# Mutating a minibinder against a Streptomyces nucleoside deaminase

The starting design was a 91-residue minibinder that lay against its target, a nucleoside deaminase from an unclassified Streptomyces, mainly through helices 1 and 3. All structures and binding effects here were predicted by computer, not measured in a laboratory.

Target sequence: MDEDRARSWLATALDEARAGLREGGVPIGAALYGADGRLLGRGHNRRVQDGDPSAHAETAAFRDAGRQRSYRGTTMVTTLSPRWYRSGPVRRFGISRVVAGEAETFRGGHDRLAGHGVGVLVLDDPACVALVREFVAARPEPWNEDTGQEWGPGP

Starting binder: SFDLDFDFDFDFKDDILDFLNLLKYAHKLFRKVAKLGSLEEKTKYFREVIRALKKLLDEEDVEYFVMEAAENLPKELRKTAYKVFKEVFAE

Modelled complex:
């Protein structure tokens, strides 16, 4: 995957994260890109806005994209590396690649995804990190609820 | 009691939206567990839900559902749900 393309795609997910922050929510964004490079769907974490712990950024992007015949060759772009167990749809539907903006503020399961044949690129984007740090400084409880719980054998 | 909608016209194998809608429904069912009285009742409820999911999904997908649906439950209930998941797939 070309890094310039990945960073362009990350900008869309980052715009979603910023929208989430402006709404008072956990600032995590996602975008799904087709094999042909078209944006299929985008969204952001709505845990706070909807009172719904299942409202992950990836889920919002999938719902915005709507029904697809195949996810082969698609790329899920997120501003934050996801936990392994939250990547069920990636594994189930054969999404080919994950691009994560950062894994500094939360160390996700992206290495485990790579071990299962998913292409993984972590961009270490300082804007993604800064956005999370701003939120956590202002609202640590929603962040800790979303990321800080012990669960299963780890990320 | 377990909702009949699991059996209708859903294509959980090939439709990501149906898969995610089932997950959202599982979240709803797991949140109801906090309102049950005894640990025995909660455990039985978890078992009924997880057995129903097993009829629709393979073990890896059911694990995903259980971990997601239980994430915001109290720690002891999260442990119970995962224990029940392991028991159901050991049957």
């Amino acid at each position: 995957m070309d890094e310039d393309r990945a960073r362009s795609w990350l900008a869309t997910a980052l715009d979603e994260a910023r929208a989430g922050l402006r709404e008072g929510g956990v600032p995590i964004g996602a975008a799904l890109y087709g094999a042909d490079g078209r944006l299929l769907g985008r969204g952001h974490n709505r845990r706070v806005q909807d009172g719904d712990p299942s409202a992950h950024a990836e889920t919002a992007a999938f719902r915005d994209a709507g029904r697809q015949r195949s996810y082969r060759g698609t790329t899920m772009v997120t501003t934050l590396s996801p936990r392994w167990y939250r990547s069920g749809p990636v594994r189930r539907f054969g999404i080919s690649r994950v691009v994560a903006g950062e894994a500094e503020t939360f160390r996700g399961g992206h290495d485990r995804l790579a071990g299962h044949g998913v292409g993984v690129l972590v961009l270490d984007d300082p804007a993604c990190v800064a956005l999370v740090r701003e939120f956590v400084a202002a609202r640590p409880e929603p962040w800790n609820e979303d990321t800080g719980q012990e669960w299963g054998p780890g990320p | 009691s377990f909702d009949l909608d699991f059996d209708f016209d859903f294509d959980f194998k090939d439709d990501i939206l149906d898969f995610l809608n089932l997950l959202k429904y599982a979240h709803k069912l797991f949140r109801k567990v906090a309102k049950l009285g005894s640990l025995e009742e909660k455990t039985k409820y978890f078992r009924e839900v997880i057995r129903a999911l097993k009829k629709l999904l393979d073990e890896e997908d059911v694990e995903y559902f259980v971990m997601e649906a239980a994430e915001n439950l109290p720690k002891e209930l999260r442990k119970t749900a995962y224990k029940v998941f392991k028991e159901v797939f050991a049957e």

On binder helix 1, Ile16, Phe19 and Leu20 covered a largely hydrophobic target patch formed by Thr59, Phe62, Tyr71, Pro89 and Phe93. On helix 3, Tyr64 and Met67 rested against the target's Tyr85, while acidic side chains paired with its Arg86, Arg91 and Arg92. Mutations below are always in the binder.

## Mutant 1: Lys13Leu + Glu60Leu

Lys13, in a loop, grazed the target's Arg92 and Phe93, while Glu60 on helix 3 formed a salt bridge with target Arg91. The pair was predicted to be tolerated, and the starting design remained the best so far. Leu13 made a backbone hydrogen bond to Arg92, and Leu60 hardly reached Arg91, suggesting that the bridge was dispensable or its loss offset.

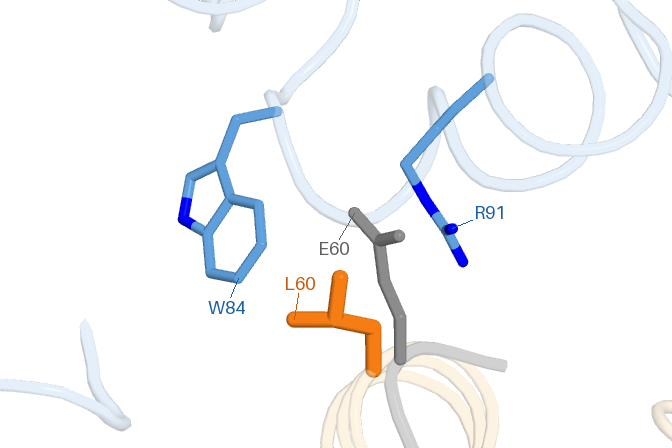
Glu60Leu near target Trp84 and Arg91, with the old side chain gray, the new one orange and target residues blue. These views use one predicted model apiece and draw its polar contacts as dashes; some don't hold up in repeat predictions, and the text doesn't count them.

## Mutant 2: Glu68Gln + Arg78Lys

Glu68 on helix 3 hydrogen-bonded to target His56, lay against Tyr85 and paired with Arg86. Arg78 on helix 4 rested on target Trp151. These mutations were also predicted to be tolerated, and were not kept. Lys78 preserved the tryptophan contact, but Gln68 only brushed His56. The contacts do not explain why that loss cost so little.

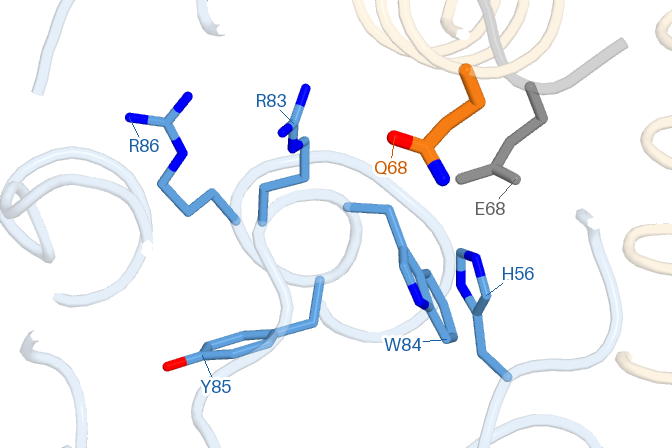
Glu68Gln with target His56, Tyr85 and Arg86.

## Mutant 3: Ile16Ser + Leu17Phe

Ile16 sat among the target's Phe62, Tyr71, Pro89 and Phe93, and neighboring Leu17 touched target Arg63 and Gly66. The prediction for this pair was damaging. Phe17 added a contact with Phe62, but Ser16 no longer reached Tyr71 or Pro89. A small polar residue probably underfilled the patch, though either mutation could have contributed.

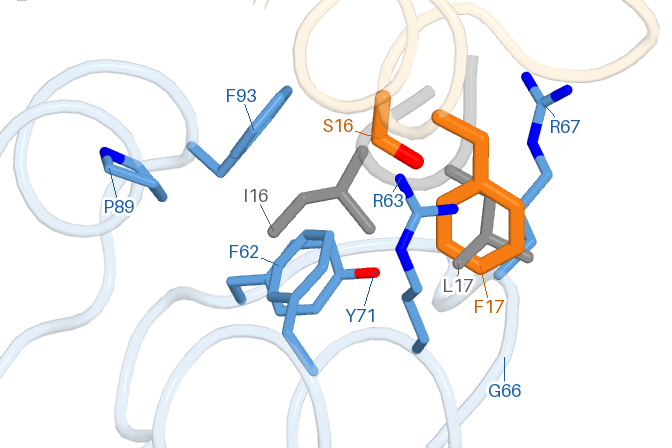
Ile16Ser + Leu17Phe among target Phe62, Arg63, Gly66, Tyr71, Pro89 and Phe93.

## Mutant 4: Ile16Phe

Here an aromatic ring replaced Ile16 in the same hydrophobic patch, a change predicted to be damaging. Phe16 touched the same target residues, but on helix 3, binder Glu68 lost its packing against target His56 and binder Glu71 switched from target Arg86 to Arg83. The bulkier ring may have shifted how the binder sat.

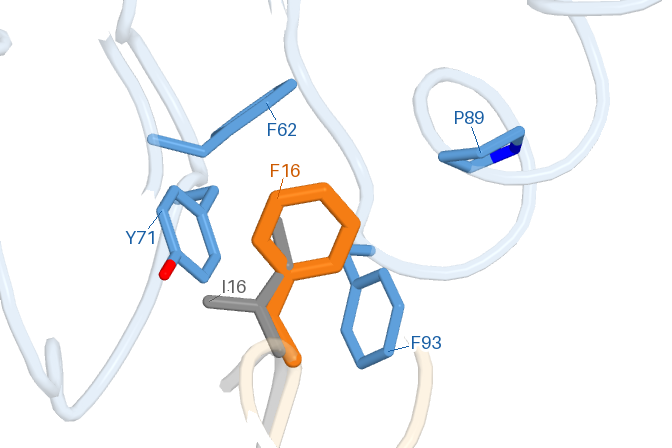
Ile16Phe with target Phe62, Tyr71, Pro89 and Phe93.

## Mutant 5: Ile16Leu

Ile16, against target Phe62, Tyr71, Pro89 and Phe93, was exchanged for its isomer. This was predicted to be advantageous, and it became the best design so far. Leu16 kept the same partners, with small gains and losses elsewhere, so the contacts alone do not explain the result. Leucine branches farther from the backbone and favors helices more, which may have improved the fit.

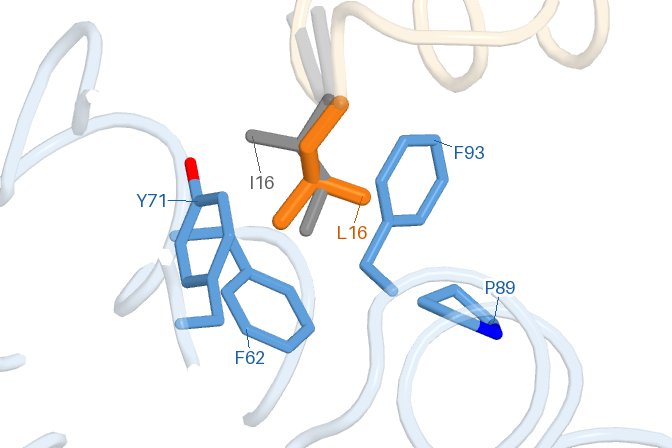
Ile16Leu with target Phe62, Tyr71, Pro89 and Phe93.

## Mutant 6: Phe19Tyr + Glu68Asp

In the Leu16 design, Phe19 on helix 1 lay against target Arg92 and Phe93, and Glu68 contacted only target His56. Together the mutations were predicted to be advantageous, and both were carried forward. Tyr19 additionally reached the target's Gly88 and Pro89. Asp68 kept the His56 hydrogen bond while touching Tyr85 and forming a salt bridge with Arg86. Broader packing, a better-placed carboxylate or both could account for the gain.

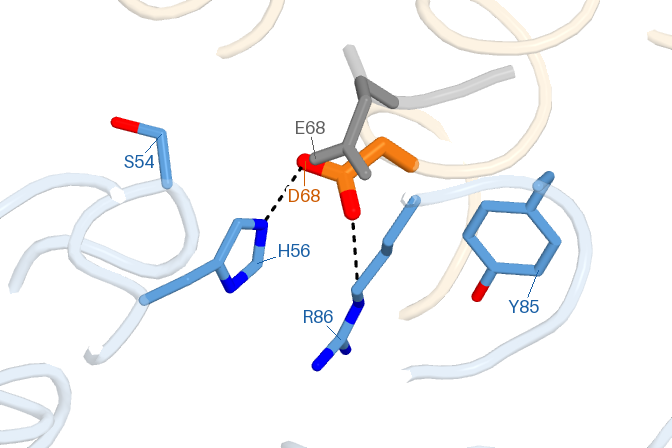
Glu68Asp with target Ser54, His56, Tyr85 and Arg86.

## Mutant 7: Leu20Asp + Glu71Gln

Leu20 on helix 1 covered target Thr59 and Phe62. Glu71 on helix 3 touched target Arg83, hydrogen-bonded to Tyr85 and paired with Arg86. This combination was predicted to be severely damaging. Asp20 gained a salt bridge to target Arg63 but left Phe62, while Gln71 hydrogen-bonded to Arg83 and Tyr85 and lost the Arg86 bridge. This mutant alone could not separate the two effects.

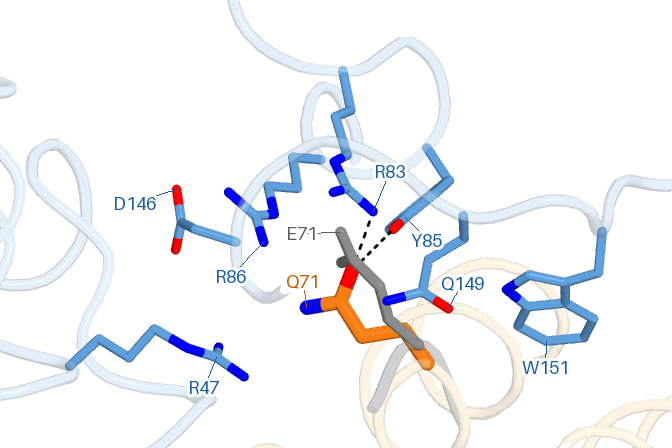
Glu71Gln near target Arg83, Tyr85 and Arg86.

## Mutant 8: Glu71Gln

Glu71, the partner of target Arg83, Tyr85 and Arg86, was now changed alone. The mutation was predicted to be tolerated and was not adopted. Gln71 retained the Tyr85 hydrogen bond without the salt bridge. That pointed to Leu20Asp as the main problem in mutant 7, probably because it put a charge where hydrophobic packing was needed.

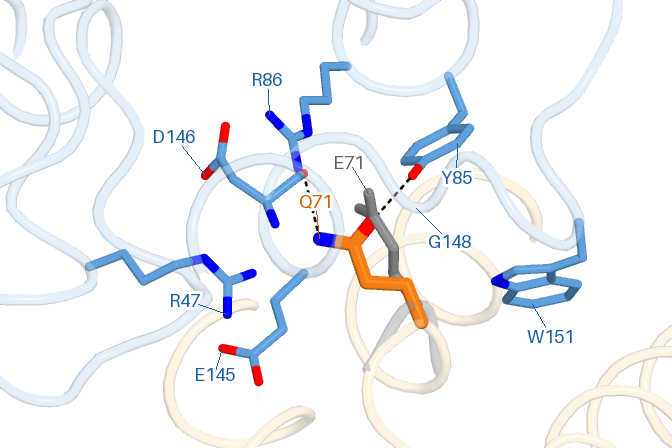
Glu71Gln near target Arg47, Tyr85, Arg86 and Trp151.

## Mutant 9: Glu60Arg + Glu63Ser

In the best design so far, Glu60 paired with target Arg91 and Arg112 and hydrogen-bonded to His116. Glu63, also on helix 3, touched target Trp84 and paired with Arg112. Replacing both was predicted to be tolerated, so the best design so far stood. Arg60 lay against Arg91 despite their like charges, and Ser63 had no lasting contact. These salt bridges apparently added little, perhaps because water competed for the charged groups.

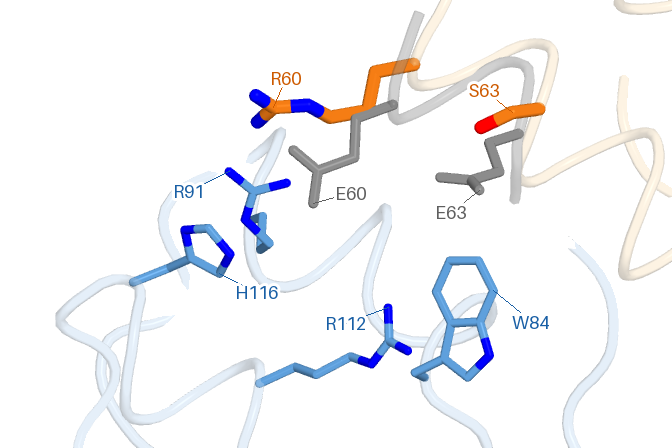
Glu60Arg + Glu63Ser with target Trp84, Arg91, Arg112 and His116.

## Mutant 10: Asp68Asn

Asp68 hydrogen-bonded to target His56, touched Tyr85 and paired with Arg86. Swapping it for its neutral amide was predicted to be damaging. Asn68 made only a hydrogen bond to the Tyr85 backbone, and binder Tyr19, Leu20 and His27 each lost some packing. Since the earlier Glu68Gln pair was tolerated, charge alone seems an incomplete explanation. The short carboxylate may have been especially well placed in this design.

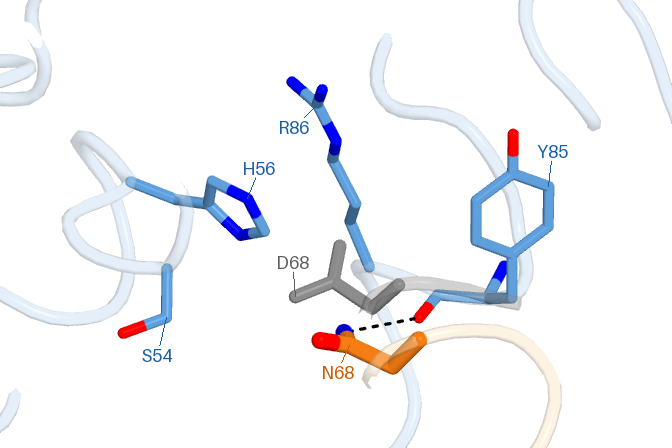
Asp68Asn with target Ser54, His56, Tyr85 and Arg86.

## Mutant 11: Asp14Tyr

Asp14, in the loop before helix 1, formed a salt bridge with target Arg92. Tyrosine there was predicted to be tolerated, and was not retained. Tyr14 merely skimmed target Phe93, so this loop position probably contributed little with either side chain.

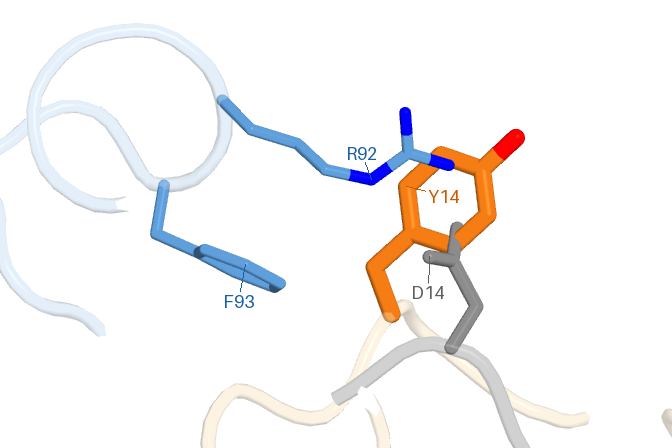
Asp14Tyr beside target Arg92 and Phe93.

## Mutant 12: Leu16Thr

Leu16 occupied the patch formed by target Phe62, Tyr71, Pro89 and Phe93. Threonine in its place was predicted to be damaging. Thr16 gained a hydrogen bond to Tyr71 but lost Pro89. The new bond probably could not repay the reduced hydrophobic packing, and threonine also tends to suit helices less well.

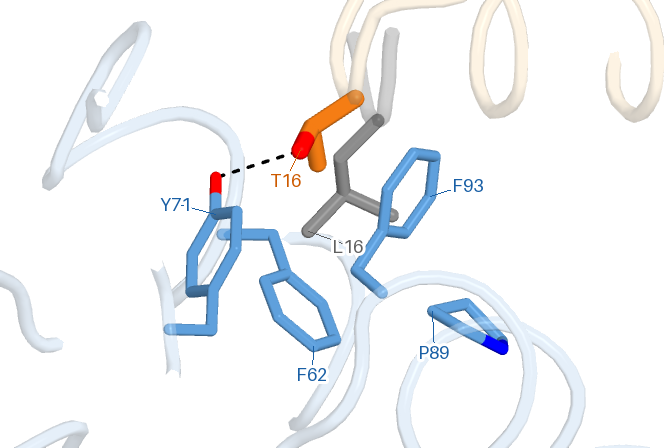
Leu16Thr with target Phe62, Tyr71, Pro89 and Phe93.

## Mutant 13: Met67Glu + Asp68Glu

Met67 on helix 3 nestled against target Trp84, Tyr85, Trp151 and Gly152, while Asp68 engaged His56, Tyr85 and Arg86. A damaging effect was predicted for the pair. Glu67 found no stable partner, and Glu68 kept only the His56 hydrogen bond. Losing methionine's flexible, nonpolar surface among aromatic rings was a plausible cause, but so was lengthening residue 68.

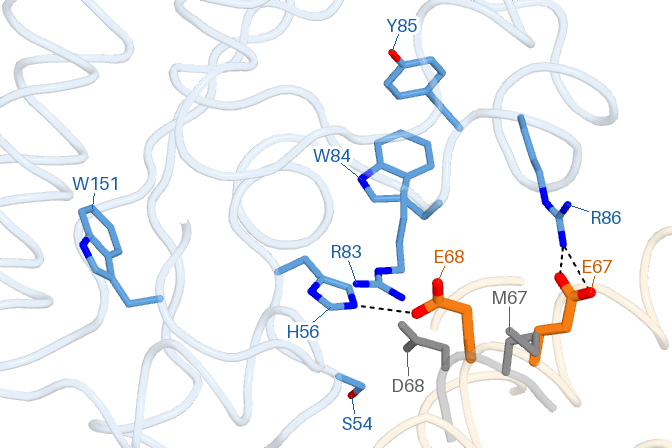
Met67Glu + Asp68Glu near target His56, Trp84, Tyr85, Arg86 and Trp151.

## Mutant 14: Leu20Arg + Glu60Ala

Leu20 rested on target Thr59 and Phe62, and Glu60 engaged target Arg91, Arg112 and His116. The two mutations were predicted to be severely damaging. The binder could not be placed reliably, so no new contacts could be read. Because other replacements of Glu60 had been tolerated, Arg20 was the likelier cause, bringing a positive charge onto a hydrophobic surface near target Arg63.

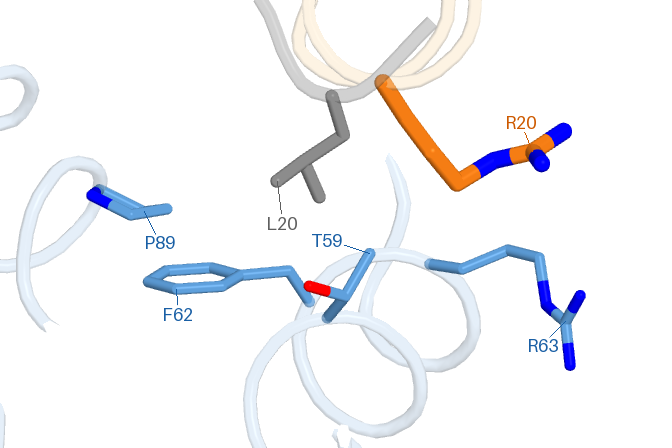
Leu20Arg with target Thr59, Phe62, Arg63 and Pro89.

## Mutant 15: Leu17Ile + Asn72Asp

Leu17 lay along target Arg63, Gly66 and Arg67, and Asn72, in the loop after helix 3, hydrogen-bonded to target Arg47. This pair was predicted to be advantageous and became the best design so far. Ile17 kept the same neighbors, while Asp72 turned the hydrogen bond into a salt bridge. That charge pairing was the more visible explanation, although a better fit of Ile17 could also have helped.

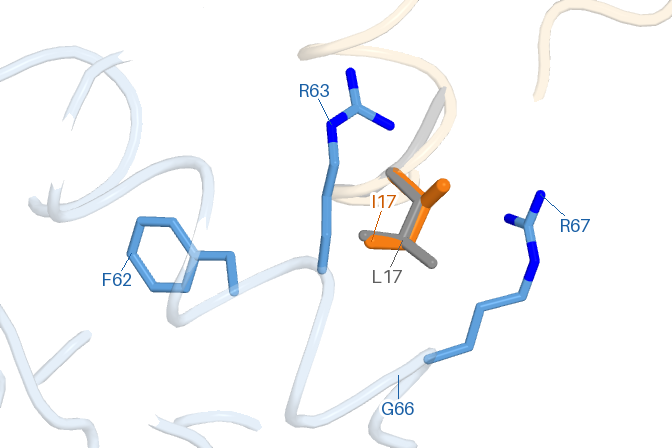
Leu17Ile with target Phe62, Arg63, Gly66 and Arg67.

## The final design and what the target wants

Mutant 15 was the best overall, carrying Ile16Leu + Leu17Ile + Phe19Tyr + Glu68Asp + Asn72Asp. It was predicted to be far better than the start, with a confidently modelled interface.

Final binder: SFDLDFDFDFDFKDDLIDYLNLLKYAHKLFRKVAKLGSLEEKTKYFREVIRALKKLLDEEDVEYFVMDAAEDLPKELRKTAYKVFKEVFAE

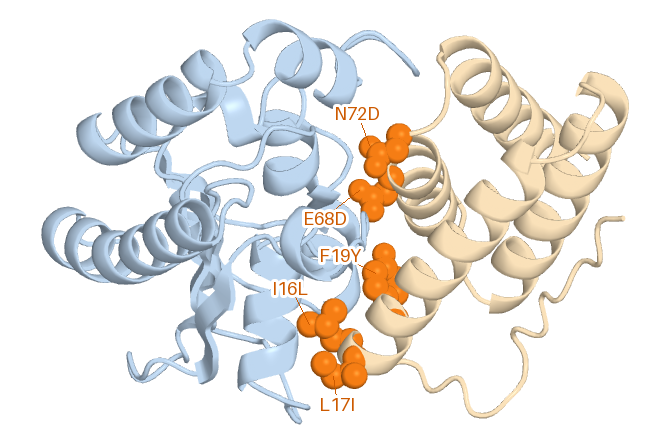
The final complex, with the target pale blue, the binder pale orange and side chains that differ from the start as orange spheres.

The predictions favor medium-sized aliphatic side chains over the target's Phe62 patch, with leucine at binder positions 16 and 20. Ile17 and Tyr19 flanked them, though each arrived with a second mutation. On helix 3, the favored design kept Tyr64, which was never varied, against target Tyr85 and Pro89, and Met67 among target Trp84, Tyr85 and Trp151.

The predictions also favor acids in particular places on this arginine-rich surface: Asp68 at target His56 and Arg86, and probably Asp72 at target Arg47. Salt bridges from binder positions 14, 60, 63 and 71 looked replaceable. They argue against an aromatic or small polar residue at 16, either charge at 20, asparagine at 68 and, less certainly, an acid at 67. Above all, they favor keeping the hydrophobic packing over trading it for a new polar contact.